# A minibinder for a GSKIP domain-containing protein

The binder covers a mostly helical surface near the C-terminus of its target, a GSKIP domain-containing protein from Smittium megazygosporum. Hydrophobic side chains run along this surface, with charged ones around them. The 75-residue minibinder faces it with helices 2 and 3 and the loop between them.

Target sequence: MQDLNEELENSLKDHSYGILGYRILQSDKESSPRAYVDLLEGVTLLLQISIRGYNTVEIESNGTDNAATGKIKVGSTYESLTALLRQNSGGFREKMYTELYSALEKVKNE

Starting binder: SSELNLTDEELAERKRLLEEAKEALEAAKEAAPGDEKMEAVLDKIEEILEKKPDRIGNRLLKMIIEFLKDFVRNQ

Predicted complex (target, then binder):
Amino acid sequence: MQDLNEELENSLKDHSYGILGYRILQSDKESSPRAYVDLLEGVTLLLQISIRGYNTVEIESNGTDNAATGKIKVGSTYESLTALLRQNSGGFREKMYTELYSALEKVKNE
Amino acid sequence: SSELNLTDEELAERKRLLEEAKEALEAAKEAAPGDEKMEAVLDKIEEILEKKPDRIGNRLLKMIIEFLKDFVRNQ
């Protein structure tokens, strides 16, 4: 059986370029692992991983009315953390494109 | 050691990701006629995948795949 706690941590580390931070929650027992993820928009997601994929359990804002909060889909399951973040965070998409373009430029004159 | 096991499994996943990236690239090329900026990005991706696949880790391959699929979906 795959260790979902390890998968969640590795996945969050791999996406740290496009988020403000994350905090993995202590697992009680056999429950699906969860983490708080702070988006660049100032919104915090309670993220969950299961055998079905990644989903947002809950959304917290920083107390400011934030248009990004209205675009976030609670309950939808994504096959990867990348898909979840790309669909729910415009700031993440911009960082992802910048990271991609940078990597492509690094290889261009070889 | 776990690095050796991870390397073997990672190589297998890498082959699958490379094939998936090529398929996504072809789909994106068909979806992008007339977009010169996108065509230039697609050409760079294609060149790297053909000539320098060893320069791309699995993380970047996944990013390329998701980028291409997102582009096709939004056409």

All structures and binding outcomes here come from computer modelling, not measurement. Each trial changes the binder and is compared with the current lead, initially the starting design.

## The hydrophobic strip and its borders

In trial 1, would I48Q and M63S strengthen predicted binding?

Result: No, it weakens. Binder I48 rests against target L104 and V107, and binder M63 against target M96, E99 and L100. The variant has no reliable pose, plausibly because polar side chains suit these greasy patches poorly.

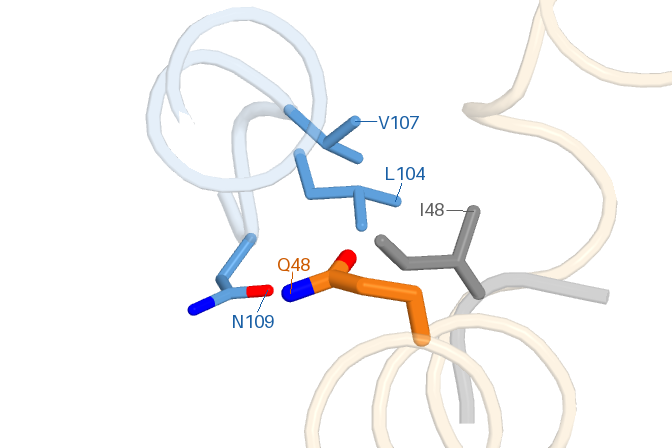
I48Q beside target L104, V107 and N109, with the old side chain gray, the new one orange and target residues blue. The close-ups each come from a single predicted structure, whose polar contacts are dashed; the description keeps to bonds found in a majority of the models.

In trial 2, do I48W and R59K make a stronger or weaker predicted binder?

Result: Weaker. The model cannot place this variant with confidence. Tryptophan may crowd target L104 and V107, or the shorter lysine may miss arginine's salt bridge to target E99.

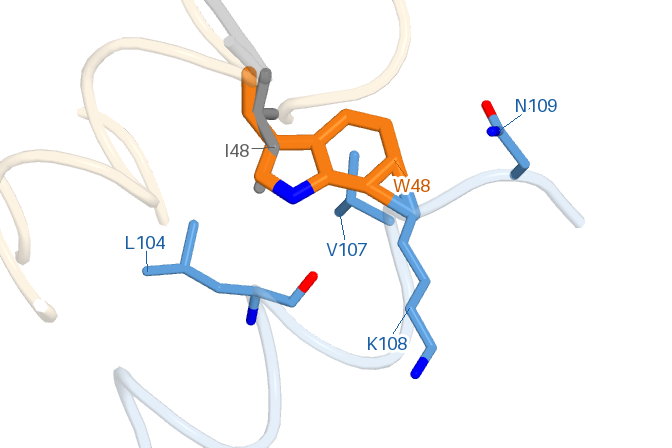
I48W with target L104, V107, K108 and N109.

In trial 3, do A40K and M63F move predicted binding up, down or neither?

Result: Up, and both enter the current lead. Binder F63 keeps methionine's partners and also reaches target Y17, while position 40 has no stable contact before or after. The broad ring is thus the likelier contributor, though it is not tested alone. Elsewhere, binder R73 gains a salt bridge to target E79, and binder E66 loses one to target R86.

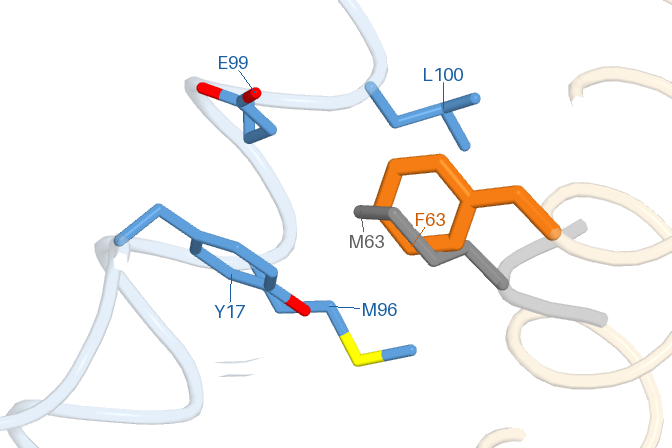
M63F with target Y17, M96, E99 and L100.

Trial 4 brings R55K and L60W: would you agree that predicted binding improves?

Result: Disagree; it is far worse, with no dependable pose. In the current lead, binder R55 hydrogen-bonds to the backbone of target E110, and binder L60 lies against target A103. Lysine may fall short, or tryptophan may be too bulky to let the helices meet.

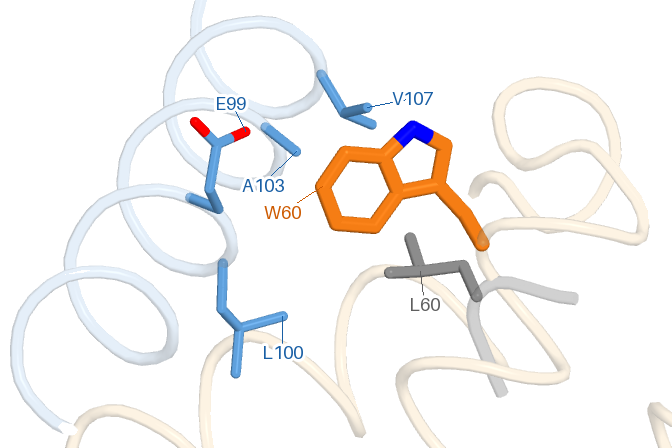
L60W with target E99, L100, A103 and V107.

## Helix 3 and the loop before it

For trial 5, is it true or false that E66K and D70N favor binding in the model?

Result: False; they disfavor it. Binder E66 hydrogen-bonds to target S80 and touches T82, while binder D70 meets target T82, A83 and R86. The variant's placement is uncertain. Removing two acids and adding a positive charge near target R86 may be the problem.

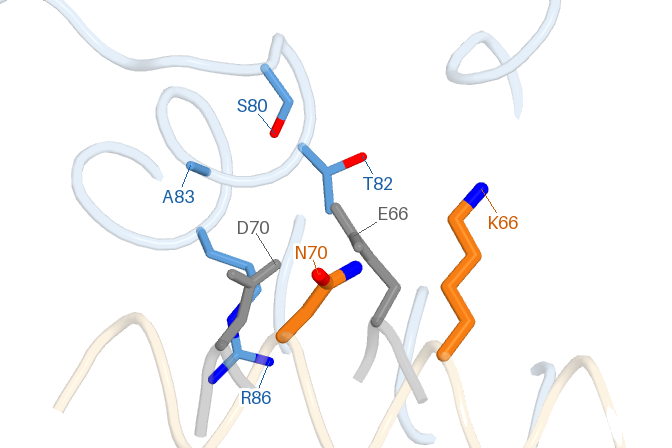
E66K and D70N with target S80, T82, A83 and R86.

In trial 6, should E66K on its own be avoided?

Result: Yes, predicted binding drops. Lysine only grazes target S80 and T82, and the hydrogen bond disappears, as does binder R59's salt bridge to target D14. This site seems to prefer a hydrogen-bond acceptor. E66K could therefore explain trial 5, leaving the effect of D70N unknown.

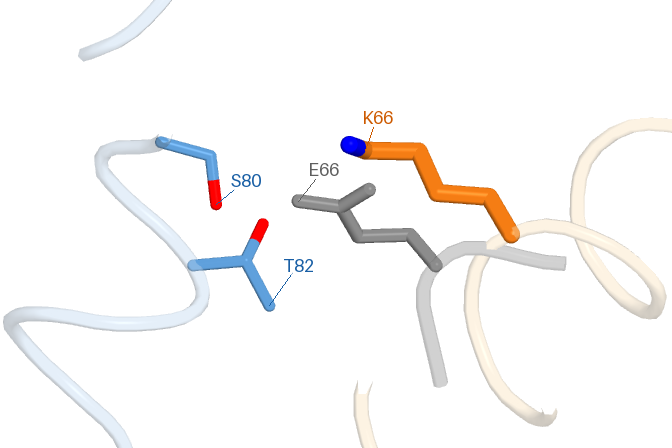
E66K with target S80 and T82.

In trial 7, would the binder be expected to hold more tightly with R55I and I64W?

Result: No, it is predicted to be far weaker, and no convincing pose emerges. Isoleucine's side chain cannot reproduce arginine's hydrogen bond to target E110. Binder I64 only brushes target L100 and L104, but there may still be too little room for tryptophan.

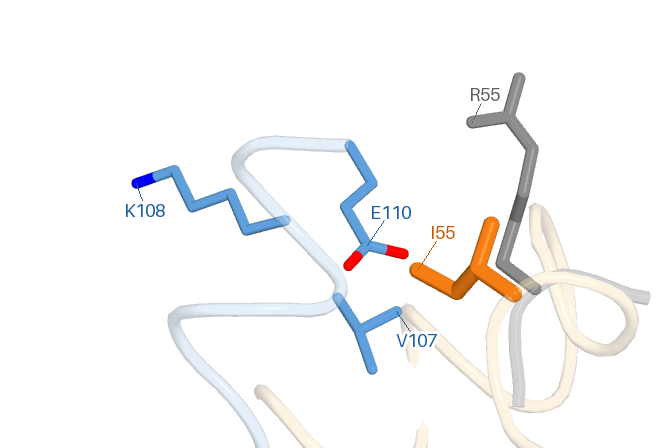
R55I laid onto the earlier design's pose, with target V107, K108 and E110.

In trial 8, is the F67Y variant a stronger or weaker binder in the model?

Result: Stronger, and it becomes the current lead. Tyrosine keeps the ring's contacts with target M96, Y97 and L100, and a backbone hydrogen bond with target R86 appears. This single change suggests the site welcomes a ring with a polar tip, although the new bond does not persist in later models.

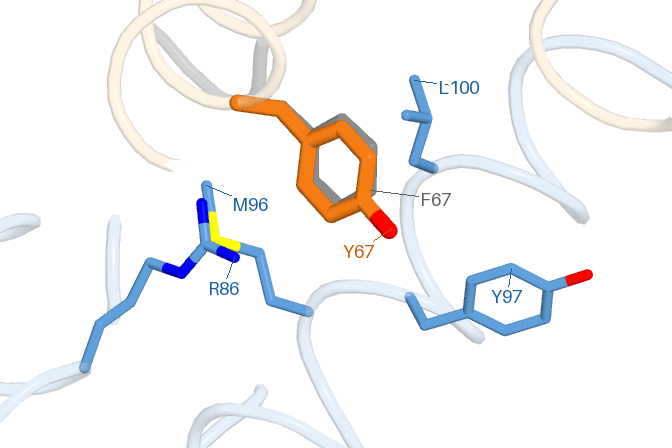
F67Y with target R86, M96, Y97 and L100.

In trial 9, is predicted binding up, down or flat with F63I and Y67R?

Result: Down, by a lot. Binder F63 touches target Y17, M96, E99 and L100, whereas isoleucine scarcely reaches L100. Arginine at 67 keeps target L100 but loses M96, Y97 and R86. Removing both rings probably leaves this patch poorly covered.

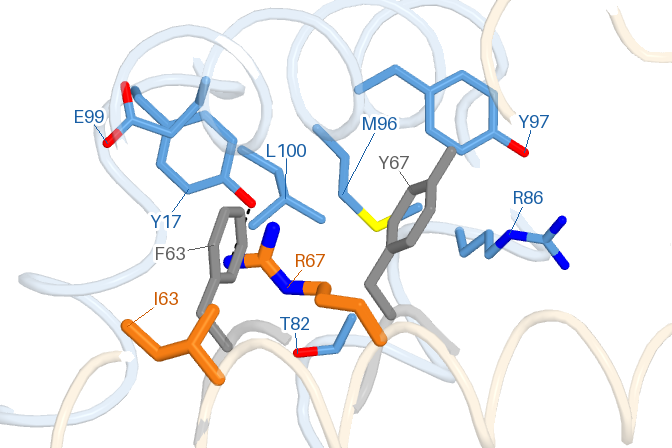
F63I and Y67R with target Y17, T82, R86, M96, Y97, E99 and L100.

## Helix 2 and neighboring sites

Trial 10 brings K37R and V41M: do you agree that the predicted binder is better?

Result: Agree, and both join the current lead. Previously, each residue touches only target Y97. Binder R37 adds a salt bridge to target E94 and a backbone hydrogen bond with Y97, while binder M41 extends to target L100 and Y101. Longer reach plausibly helps at both sites, but their shares cannot be separated.

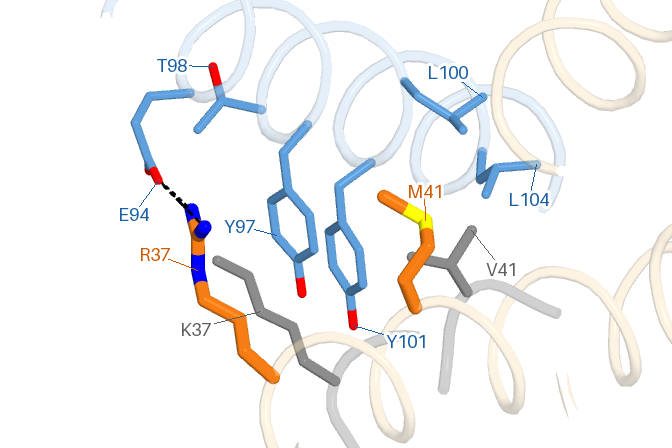
K37R and V41M with target E94, Y97, T98, L100, Y101 and L104.

For trial 11, true or false: do S2K and K52R favor predicted binding?

Result: False; it is about the same, and neither is kept. Binder position 2 makes no lasting target contact either way. Binder K52 hydrogen-bonds to the backbone of target K108, whereas arginine only skims target V107, K108 and E110. The looser contact appears to cost little.

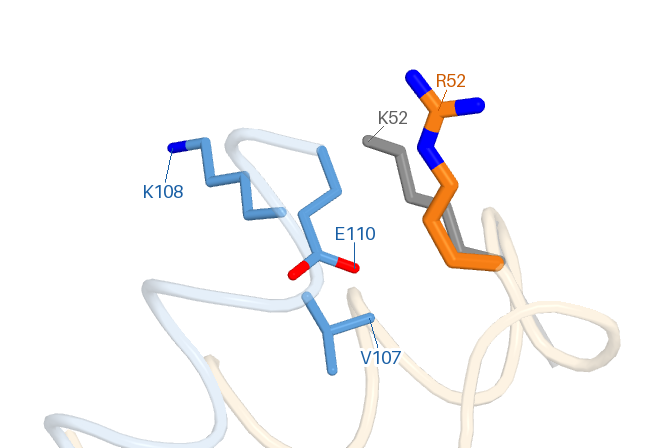
K52R with target V107, K108 and E110.

In trial 12, should R37K with Y67E be avoided?

Result: Yes, predicted binding falls steeply, and the pose becomes unreliable. R37K restores a residue that earlier leads tolerate, though it risks the salt bridge to target E94. Suspicion falls more on Y67E, which swaps a ring for a charge against target M96, Y97 and L100.

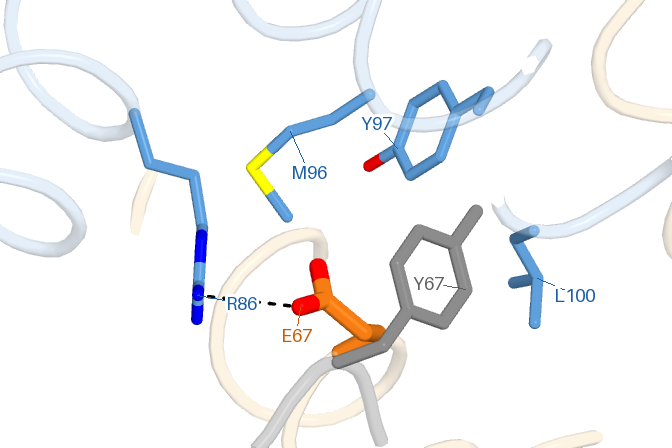
Y67E with target R86, M96, Y97 and L100.

In trial 13, would K44L and D70E strengthen modelled binding?

Result: Yes, and the variant becomes the current lead. Binder K44 forms a salt bridge with target E105 but sits near the like-charged target K108. Leucine gives up that bridge, keeps target Y101 and L104, and nestles against K108, which binder E47 now touches too. Binder E70 touches target A83 and R86 without aspartate's salt bridge. Better packing and less repulsion may outweigh the lost bridges, though neither change is isolated.

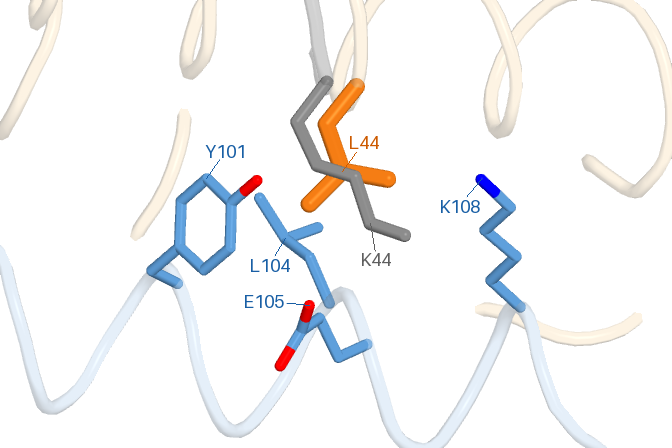
K44L with target Y101, L104, E105 and K108.

## Around the target's C-terminus

In trial 14, do I48V and K52R give a stronger or weaker predicted binder?

Result: Neither; it is comparable, so the current lead stays. The smaller valine keeps target L104 and V107 but loses K108. Arginine retains two of lysine's three backbone partners, target K108 and E110, and binder R55 gains a salt bridge to E110. These modest shifts may balance out.

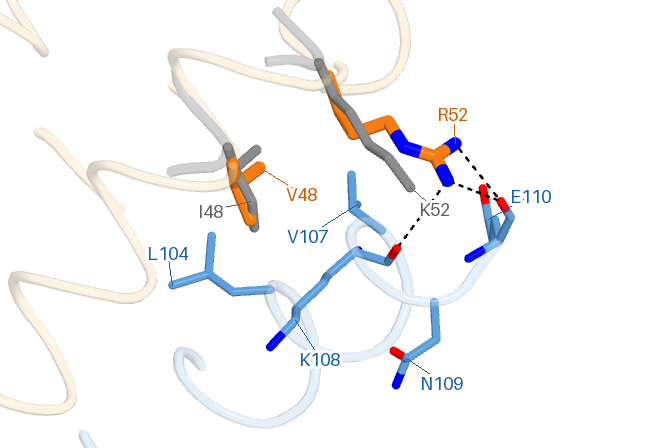
I48V and K52R with target L104, V107, K108, N109 and E110.

In trial 15, do S2K and I64T send predicted binding up, down or nowhere?

Result: Sharply down, with no trustworthy pose. S2K is away from the interface and part of a neutral pair in trial 11, which points toward I64T. Binder I64 now lies against target L104, and a smaller, polar threonine may weaken that contact or the binder's own core.

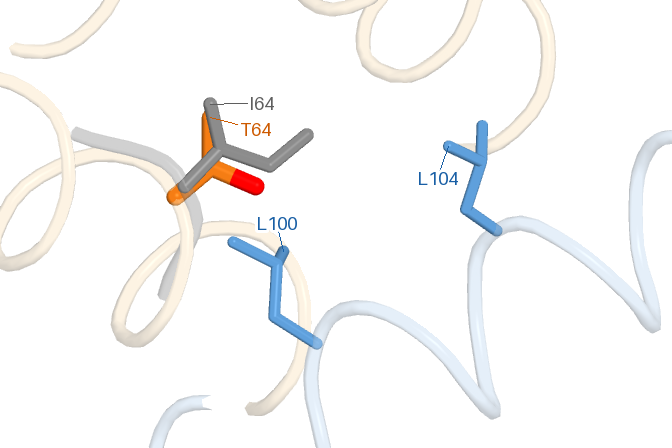
I64T with target L100 and L104.

Trial 16 brings E47G and L60G: would you agree that modelled binding is better?

Result: Disagree; it is much worse. Binder E47 forms a salt bridge with target K108 and binder L60 touches target L104, but neither glycine holds a contact. Binder I64 also loses L104. Glycine may additionally destabilize both helices.

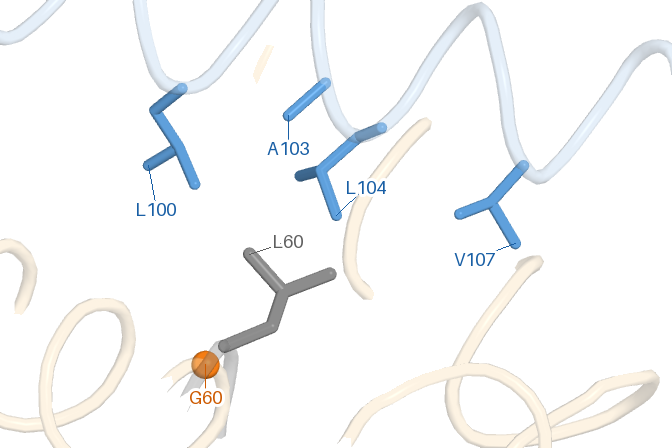
L60G with target L100, A103, L104 and V107.

## What the target wants

The best design comes from trial 13 and carries K37R, A40K, V41M, K44L, M63F, F67Y and D70E. It has a confidently modelled interface and is predicted to bind far better than the start.

Final binder: SSELNLTDEELAERKRLLEEAKEALEAAKEAAPGDERMEKMLDLIEEILEKKPDRIGNRLLKFIIEYLKEFVRNQ

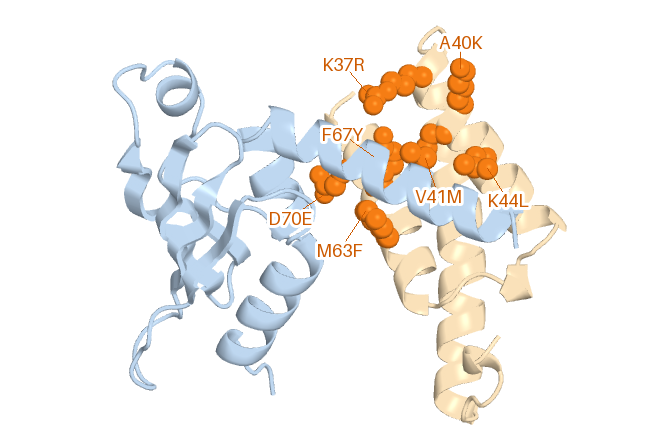
The final complex, with the target pale blue, the binder pale orange and side chains that differ from the start as orange spheres.

The predictions favor a continuous hydrophobic face. Aromatic rings at binder positions 63 and 67 cover target Y17, M96, Y97 and L100, with tyrosine preferred at 67. Medium-sized nonpolar residues at binder 41, 44, 45, 48, 60 and 64 cover the strip from target Y97 to V107, especially L104.

Around that face, the favored design pairs opposite charges: binder R37 with target E94, binder E47 with target K108, binder R59 with target D14, and binder R73 with target E79. Binder E66 hydrogen-bonds to target T82, binder E70 lies against target A83 and R86, and lysine or arginine at binder 52 reaches the target's terminal backbone.

The predictions argue against lysine at binder 66. Less directly, since these changes come in pairs, they discourage small polar or charged residues at 48, 63, 64 and 67, tryptophan at 48, 60 or 64, glycine in the contacting helices, and replacing R55.